A binder for this site has to pair with charges and cover greasy side chains along the same stretch of surface. The target, a WbuC family cupin fold metalloprotein from an uncultured Shewanella species, offers a helix, several strands and a run of loops where acidic and basic groups lie among leucines and aromatic rings. The binder is a 70-residue helical miniprotein. Every structure and effect described here comes from computer prediction, and none has been confirmed by experiment.

Target sequence: MNRTDKGVTMIKVVTNDDVNGLNQKACEVERKRAHLNLHDNENANVQRLLMAMEPETYIAPHRHIEPHKWEMLVLLTGEMDLLIFDDDGQLLSRTPMSLTSTRIVQLPAKTWHTFVAKHAGTLALEIKEGPYIAKTDKDFAPWAPLEHSQGVPACLAALRKFAVGEHVSDLFKQKS

Starting binder sequence: QSSFNYNEEDDDREEMKDLMQQLLHLAEQARKGDSEEIRKDMREILEPMRKRGKGADTEEGEAIVALFLN

The predicted pose of the binder on its target:
């Protein structure tokens, strides 16, 4: 628990116009992601942010290694899949998320995961335990490419079609 | 006018956090066994950090990479 966190210090309102604007920003930028932070700063004990993403968005598979670093995602627009892996990059589950099916997922610490957007204009509310500590926040999967690396397009294409039981290490040319 | 308060500096900060985390990951792998592939990946991460580069995080990234490049 971060004892310097002031908690929530002002009312913030997120409207449908805000959601639509954020989705538009994600569509326009090269990274195909856009964020809106609701917490005041990285020291917050509970971090809350909106993340807009597109089908081209790559989120490097990772886990959060601190034992209390849970996270929750609430789908607000679009569609995405939650992919969960074992330590070796075998796909353990794929959970399709949509506004008519699974809308909320919660992940315990140490869970290898990523998300793949299935629809333009996909946006989720992310809630997670803070504070942010750069060195320990994310543990990136050694069997998948990092963002900006040459292997990303092939990896993203594979992640869209990955079946339970397949191994990421057999499909990607990633060395870490 | 909407209540949308998107802040480009906050969004740039989120990307810089991701880049720094990836570089720290590569540095840890390099301590276990340095390779040309790891060095290539470090250069690829450092490039967008420089492009966003607004001070301390980019300087820290440069220092990390300098420990492992020939």
């Amino acid at each position: 628990m971060n004892r310097t966190d002031k908690g929530v210090t002002m009312i913030k309102v997120v409207t449908n116009d805000d959601v639509n604007g954020l989705n538009q920003k994600a569509c326009e930028v090269e990274r195909k992601r856009a964020h809106l932070n609701l917490h005041d700063n990285e020291n917050a004990n509970v971090q809350r942010l909106l993340m807009a993403m597109e089908p081209e968005t790559y989120i490097a598979p990772h886990r959060h290694i601190e034992p209390h670093k849970w996270e929750m995602l609430v789908l607000l627009t679009g569609e995405m899949d939650l992919l969960i892996f074992d330590d070796d990059g075998q796909l353990l589950s794929r959970t399709p998320m949509s506004l008519t099916s699974t809308r909320i997922v919660q992940l315990p610490a140490k869970t290898w995961h990523t998300f793949v957007a299935k629809h333009a204009g996909t946006l989720a509310l992310e809630i997670k335990e803070g504070p942010y500590i750069a060195k320990t926040d994310k543990d990136f999967a050694p069997w998948a490419p990092l963002e900006h690396s040459q292997g990303v397009p092939a990896c993203l294409a594979a992640l869209r079609k990955f079946a339970v039981g397949e191994h990421v290490s057999d499909l990607f040319k990633q060395k870490s | 006018q909407s209540s949308f308060n998107y802040n480009e500096e906050d969004d740039d900060r989120e990307e810089m956090k991701d880049l720094m985390q990836q570089l720290l990951h590569l540095a840890e792998q390099a301590r276990k066994g340095d390779s040309e592939e790891i060095r290539k990946d470090m250069r690829e991460i450092l490039e967008p950090m420089r492009k966003r580069g607004k001070g301390a995080d980019t300087e820290e990234g440069e220092a990390i990479v300098a420990l492992f490049l020939n």

The binder's first helix makes most of the contact. Its early turns lie near the target's Lys25 and His35, its middle faces the target's Arg31 and Arg33, and its later turns reach the target's Phe140 and Leu146. Each step applies one or more replacements to the baseline, the best design so far, and is judged against it.

The first step is Ile38Phe, in the binder's second helix, where the isoleucine has no lasting contact with the target. Predicted affinity decreases sharply, and the variant has no reliable binding arrangement. Interface contacts do not explain this. The isoleucine may help the binder's helices pack together, in a space that cannot take a ring.

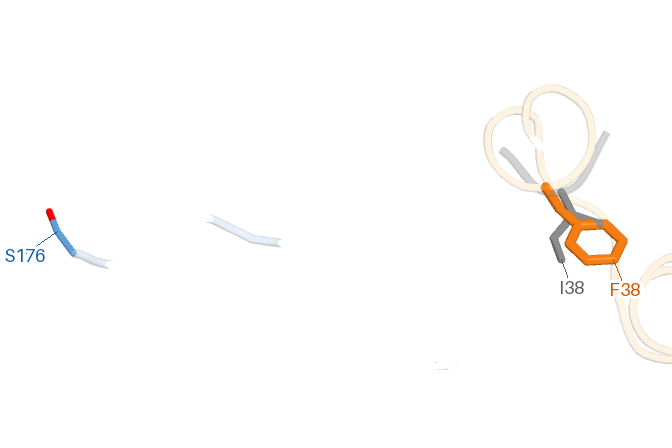
Ile38Phe is shown with the target's Ser176, with the old side chain in gray, the new one in orange and target residues in blue. Here and below, any dashes link polar atoms that lie close in one sampled model; the text counts only contacts that most of the models share.

Glu14Pro/Glu15Ile changes neighbors in the first helix. The binder's Glu14 lies against the target's His35 and Asn37 and hydrogen bonds to the latter, while Glu15 rests on the target's Arg31. Computed binding goes down steeply, and the placement of the binder becomes uncertain. Proline cannot donate a backbone hydrogen bond and probably distorts the helix, although its effect cannot be separated from that of the isoleucine.

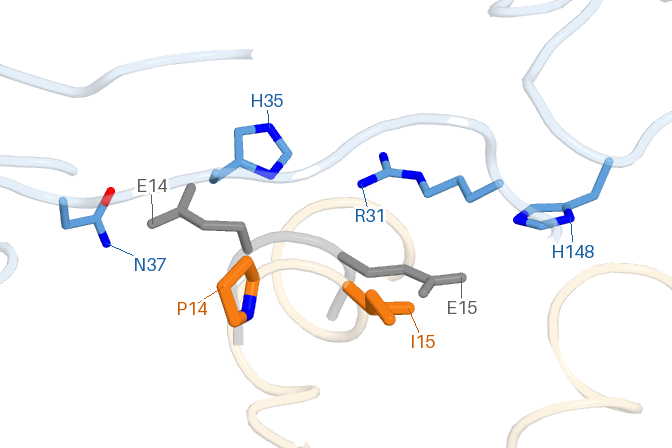
Glu14Pro/Glu15Ile, laid onto the earlier design's pose, is shown with the target's Arg31, His35, Asn37 and His148.

In Ser3His/Gln22Phe, the serine being replaced only grazes the target's Val13 and Asp18. The glutamine sits against the target's Phe140, Leu146 and Glu147, with a hydrogen bond to the Glu147 backbone. The pair is predicted to be harmful, and no trustworthy complex emerges. Position 22 is the likelier cause, since phenylalanine adds bulk and cannot make that bond.

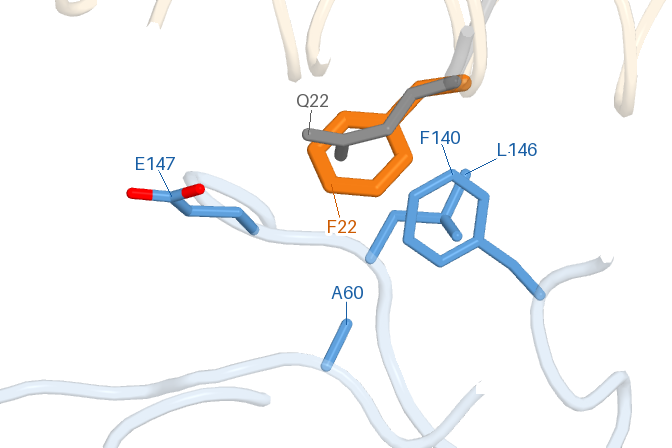
Gln22Phe is shown with the target's Ala60, Phe140, Leu146 and Glu147.

Next comes Glu14Ser/Leu24Asp, which replaces the glutamate bonded to the target's Asn37 and a leucine resting on the target's Ala134. Predicted affinity decreases greatly, again without a dependable bound structure. Serine is probably too short to reach the glutamate's partners, and aspartate brings negative charge near the target's Asp137 and Asp139. Both also favor a helix less than the residues they replace, so either could be responsible.

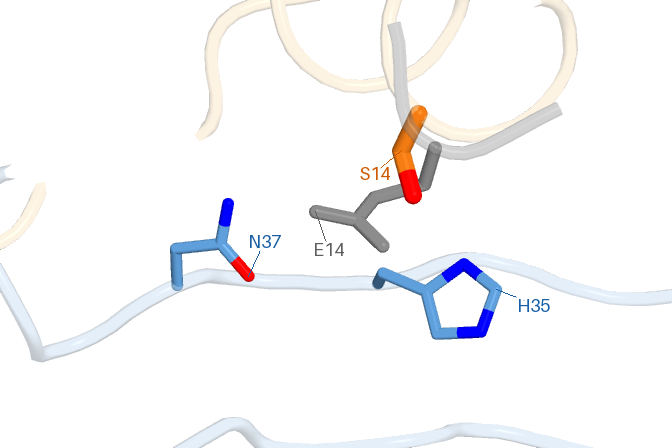
Glu14Ser is shown with the target's His35 and Asn37.

His25Tyr alters a binder ring that lies on the target's Phe140 and Leu146. Computed binding goes up, and this variant becomes the baseline. The tyrosine touches the same residues as the histidine did. The likely benefit is a better fit, with a larger, less polar ring covering this hydrophobic patch more fully.

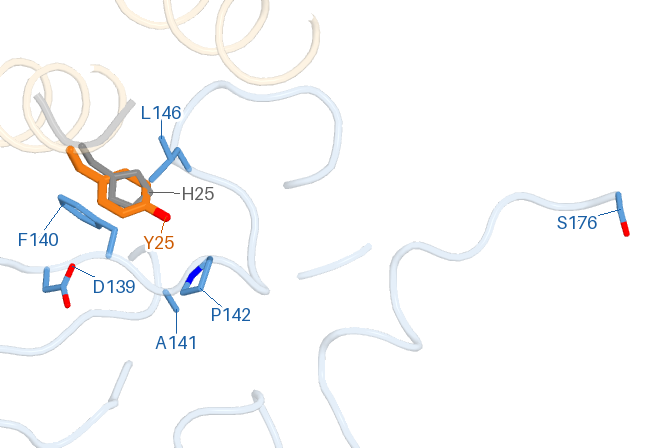
His25Tyr is shown with the target's Asp139, Phe140, Ala141, Pro142, Leu146 and Ser176.

Asn5Arg/Tyr25Phe removes the hydroxyl from that tyrosine on the target's Phe140 and Leu146, and replaces a loop asparagine that brushes the target's Leu36. Together they are predicted to be harmless, but with no clear gain the baseline stays. Phenylalanine covers the same patch, and arginine remains at the margin. Elsewhere, the binder's Gln22 gains a hydrogen bond to the target's Glu147, while its Glu8 loses a salt bridge to the target's Lys25. At binder position 25, the ring appears to matter more than the hydroxyl.

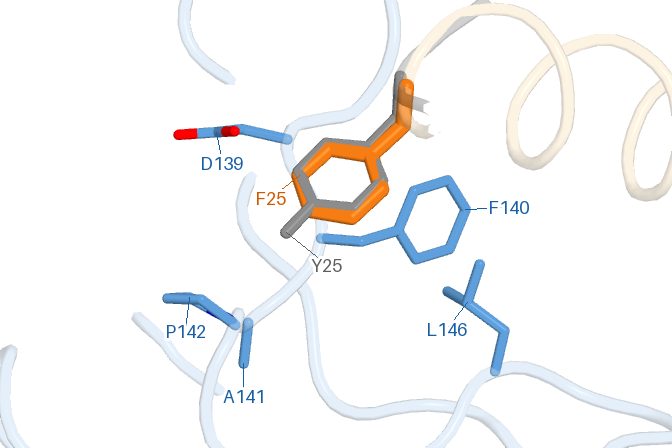
Tyr25Phe is shown with the target's Asp139, Phe140, Ala141, Pro142 and Leu146.

Asn7Ile falls near the start of the first helix, where the asparagine has no consistent partner on the target. Predicted affinity increases, and the isoleucine is carried forward. It settles against the target's Leu22 and Leu36, while the binder's Tyr6 leaves the target's Leu22 and Lys25, and the binder's Asp11 forms a salt bridge with that lysine. Burying a branched hydrocarbon against leucines plausibly anchors this end of the helix better than a polar amide can.

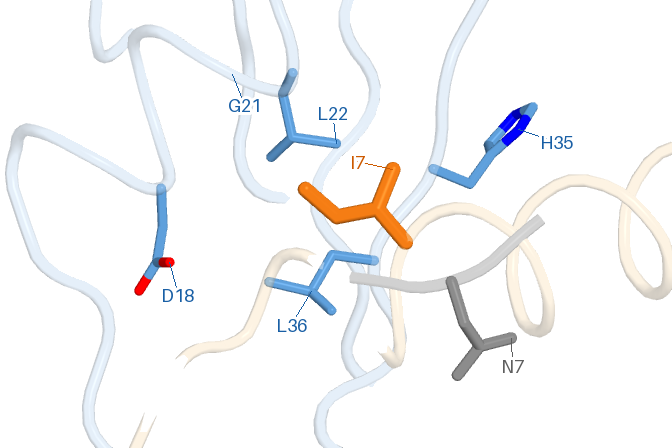
Asn7Ile is shown with the target's Asp18, Gly21, Leu22, His35 and Leu36.

Leu24Pro replaces a binder leucine that in this baseline touches the target's Ala134 and Lys135. The replacement is predicted to be very harmful. Proline keeps neither contact, and the binder's Gln21 loses its hydrogen bond to the target's Asp137. New hydrogen bonds appear from the binder's Gln21 and Tyr25 to the target's segment from Lys138 to Phe140, but evidently do not compensate. Proline probably strains the helix where several interface residues depend on its shape.

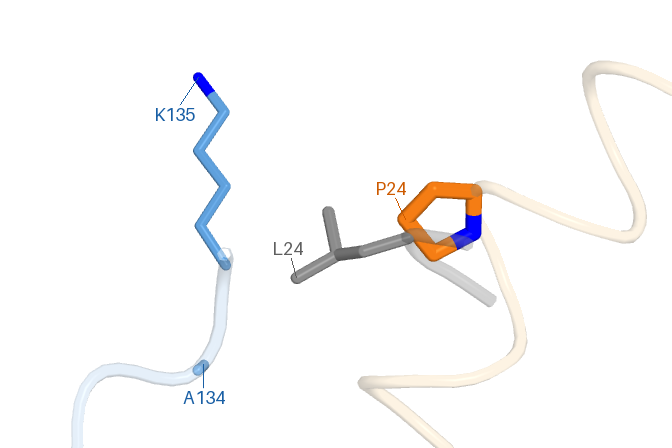
Leu24Pro is shown with the target's Ala134 and Lys135.

Gln21Tyr/Gln22Arg changes adjacent binder glutamines. Gln21 nestles among the target's Tyr132, Asp137, Lys138 and Phe140 and hydrogen bonds to Asp137. Gln22 lies on the target's Phe140 and Leu146 and hydrogen bonds to Glu147. Computed binding goes down a long way, leaving no credible docked arrangement. Larger side chains may crowd this closely fitted region, though this step alone cannot say which replacement is at fault.

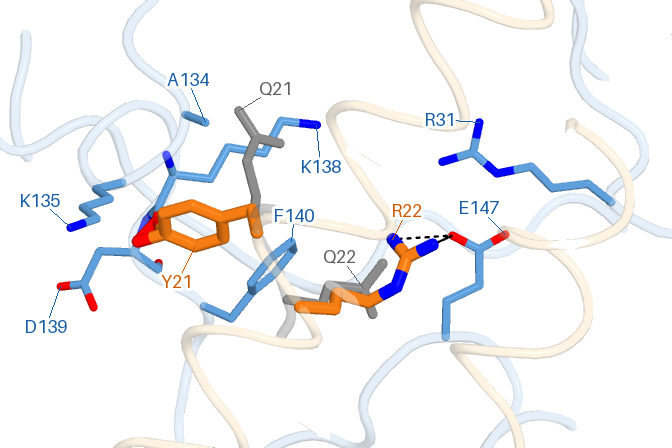
Gln21Tyr/Gln22Arg is shown with the target's Arg31, Ala134, Lys135, Lys138, Asp139, Phe140 and Glu147.

Leu24Gln/Glu28Arg replaces the leucine on the target's Ala134 and Lys135, along with a glutamate one turn farther on that makes no regular contact. This combination is predicted to be helpful and becomes the baseline. Glutamine keeps the leucine's partners. Arginine forms a salt bridge with the target's Asp139 and hydrogen bonds to the backbone of the target's Lys135 and Lys138. In addition, the binder's Met20 meets the target's Ala134, and Tyr25 bonds to the backbone of the target's Phe140. A long, positive hydrogen bond donor seems well suited to an acid surrounded by backbone carbonyls, but the credit belongs to the pair.

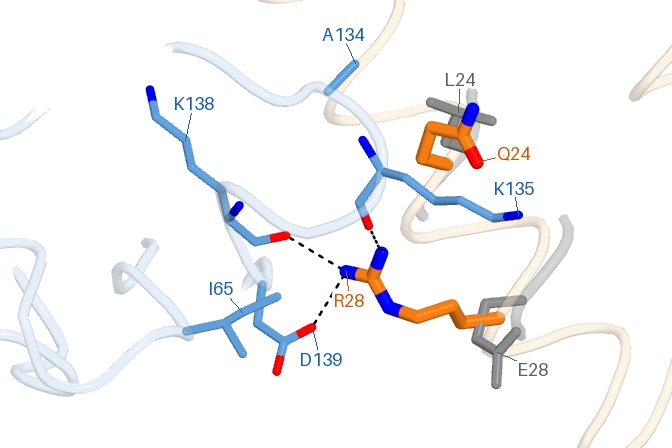
Leu24Gln/Glu28Arg is shown with the target's Ile65, Ala134, Lys135, Lys138 and Asp139.

With Glu15Phe, a ring takes the place of the binder glutamate resting on the target's Arg31. Predicted affinity is essentially unchanged, so the glutamate stays. Phenylalanine touches Arg31 and also reaches the target's His148. The added packing may simply offset the loss of an acid near the arginine. This tolerance hints that proline was the larger problem in Glu14Pro/Glu15Ile.

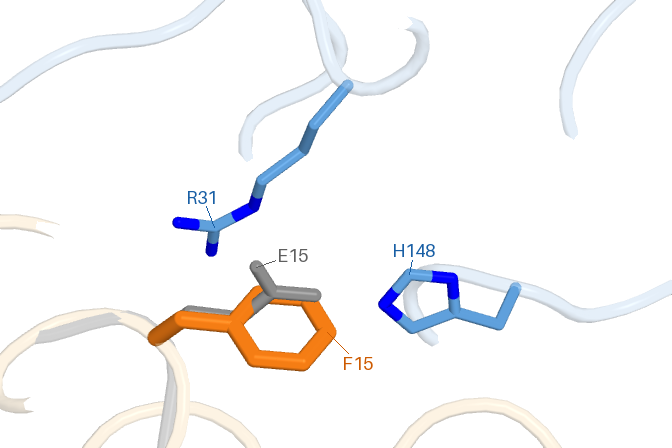
Glu15Phe is shown with the target's Arg31 and His148.

Glu8Asp/Asp11Ser shortens binder residues that each form a salt bridge with the target's Lys25. Asp11 also contacts the target's Ala34 and hydrogen bonds to both the side chain and backbone of His35. Computed binding goes up, and both replacements join the baseline. Asp8 preserves its salt bridge, while Ser11 keeps only the bond to the His35 backbone. Nearby, the binder's Ile7 now touches the target's Lys25 and Asp10 touches the target's His35, while the binder's Lys17 gains a backbone hydrogen bond with the target's Tyr132. Smaller side chains, with less negative charge to bury, may let the helix seat more closely.

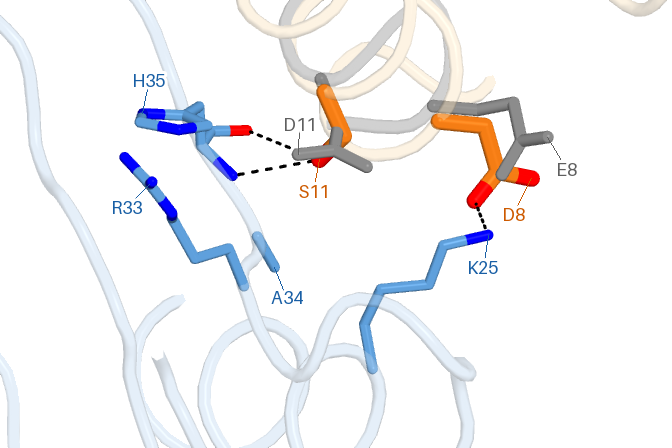
Glu8Asp/Asp11Ser is shown with the target's Lys25, Arg33, Ala34 and His35.

Gln24Leu/Glu60Asp restores leucine in place of the glutamine on the target's Ala134 and Lys135, and shortens a glutamate in the binder's third helix that has no stable target contact. Predicted affinity decreases. Leucine touches the same residues, and Asp60 stays clear of the target. The binder's Met20 loses the target's Ala134, although the binder's Asp18 gains a salt bridge to the target's Lys138. These shifts give no clear explanation, and aspartate's weaker preference for a helix may contribute.

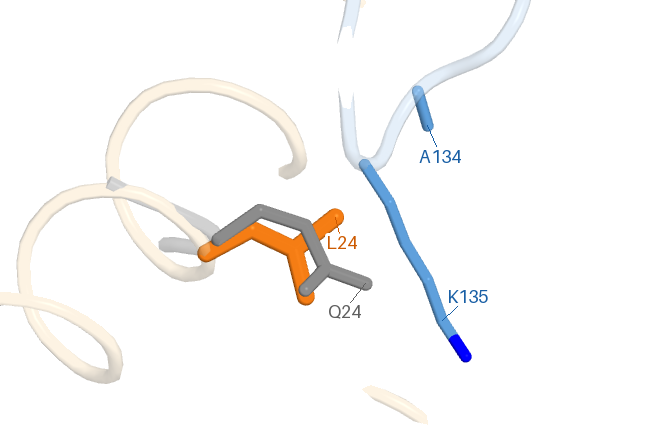
Gln24Leu is shown with the target's Ala134 and Lys135.

In Asp10Ala/Gln21Tyr, the outgoing aspartate lies along the target's His35, Leu36 and Asn37 and bonds to the Asn37 backbone. The outgoing glutamine is the one bonded to the target's Asp137, beside Tyr132 and Phe140. Computed binding holds about level, and the baseline is retained. Alanine touches only His35, whereas tyrosine keeps all the glutamine's partners, including the hydrogen bond, and adds the target's Ala134. Gains and losses may cancel. Because tyrosine can fit here, Gln22Arg becomes the stronger suspect in Gln21Tyr/Gln22Arg, although the baseline has changed since then.

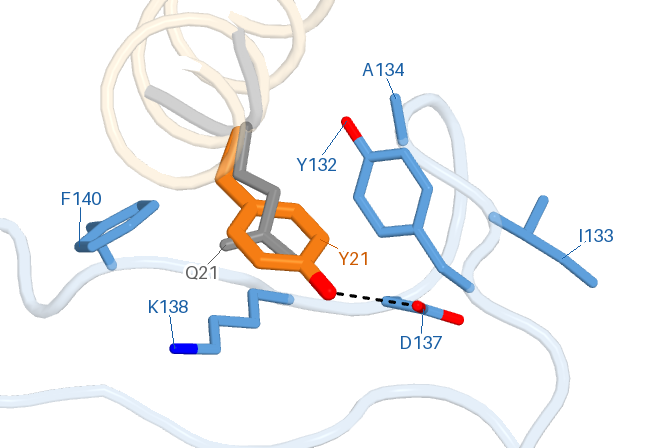
Gln21Tyr is shown with the target's Tyr132, Ile133, Ala134, Asp137, Lys138 and Phe140.

Gln24Leu/Pro48Leu again replaces the glutamine on the target's Ala134 and Lys135, now together with a second-helix proline that touches the target's His148. The pair is predicted to be harmless but no better, and is not kept. Each leucine inherits its predecessor's contacts. The binder's Met20 again slips off the target's Ala134, and Tyr25 loses its bond to the target's Phe140 backbone, while the binder's Lys17 and Asp18 gain salt bridges. Leucine at position 24 is therefore not always costly: either Asp60 caused the earlier decline, or Leu48 makes up for a loss here.

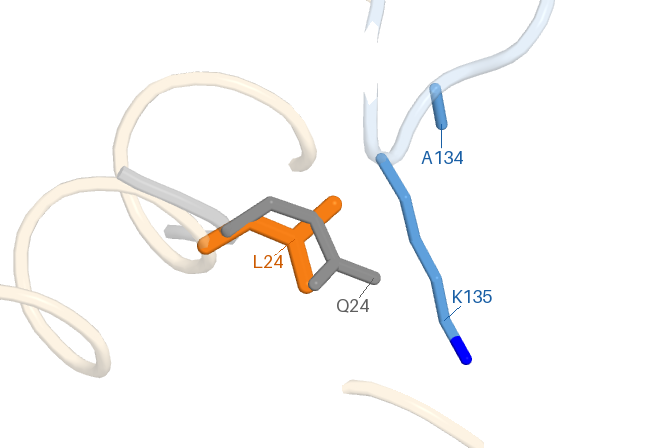
Gln24Leu is shown with the target's Ala134 and Lys135.

Lys17Asn shortens a binder lysine that lies against the target's Glu42 and Tyr132 and has a backbone hydrogen bond with the tyrosine. Computed binding goes down. Asparagine hydrogen bonds to Glu42 and still touches Tyr132, but the backbone bond disappears. The binder's Glu14 also leaves the target's Asn37 and Leu49 for Arg31, Arg33 and His35. The lysine's length and positive charge probably help hold this part of the helix in place, and the new salt bridges from Glu14 do not appear to repay their loss.

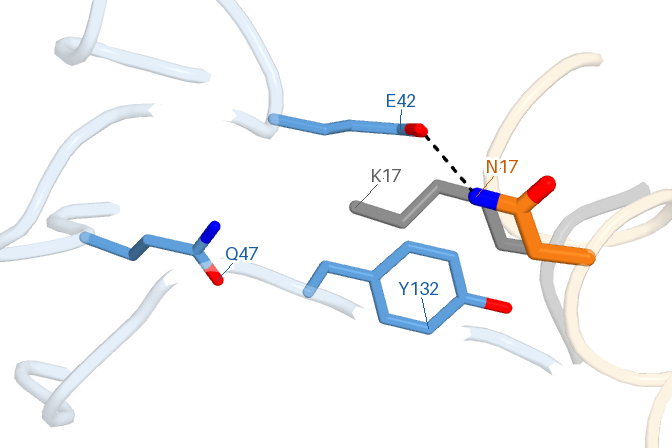
Lys17Asn is shown with the target's Glu42, Gln47 and Tyr132.

The best design overall carries Asn7Ile, Glu8Asp, Asp11Ser, Leu24Gln, His25Tyr and Glu28Arg, all in the first helix. Its predicted affinity is far higher than that of the starting binder, and its interface is modelled with confidence.

Final binder sequence: QSSFNYIDEDSDREEMKDLMQQLQYLARQARKGDSEEIRKDMREILEPMRKRGKGADTEEGEAIVALFLN

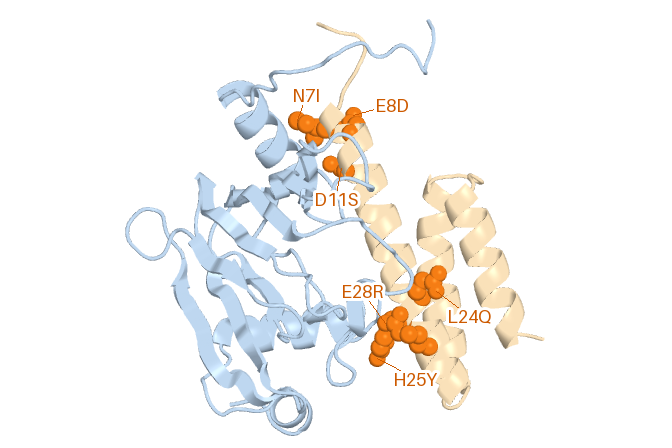
The whole final complex is shown with the target in pale blue, the binder in pale orange and the side chains that differ from the start as orange spheres.

For this target, the predictions favor an unbroken helix with a hydrophobic anchor toward each end. Binder position 7 suits a branched aliphatic side chain against the target's Leu22 and Leu36. Position 25 suits tyrosine, or probably phenylalanine, on the target's Phe140 and Leu146. Beyond that ring, arginine at 28, favored together with glutamine at 24, engages the target's Asp139 and the neighboring backbone.

Along the rest of the helix, the favored design matches polar groups to their partners. Aspartate at binder position 8 pairs with the target's Lys25, and a small serine at 11 bonds to the His35 backbone. Glutamate at 14 reaches the target's Asn37, lysine at 17 spans Glu42 and Tyr132, and glutamine at 22 bonds to the Glu147 backbone. The binder's Arg13 and Asp18, never varied, form salt bridges with the target's Glu42 and with its Arg31 and Arg33, respectively. Position 21 can reach the target's Asp137 with glutamine or tyrosine, and position 15 accepts an acid or a ring.

The predictions argue against proline in the contacting helix, asparagine at 17 and phenylalanine at 38, even though that position makes no lasting target contact. Serine at 14, bulky residues at 22 and aspartate at 24 are also suspect, although each appears only alongside another replacement.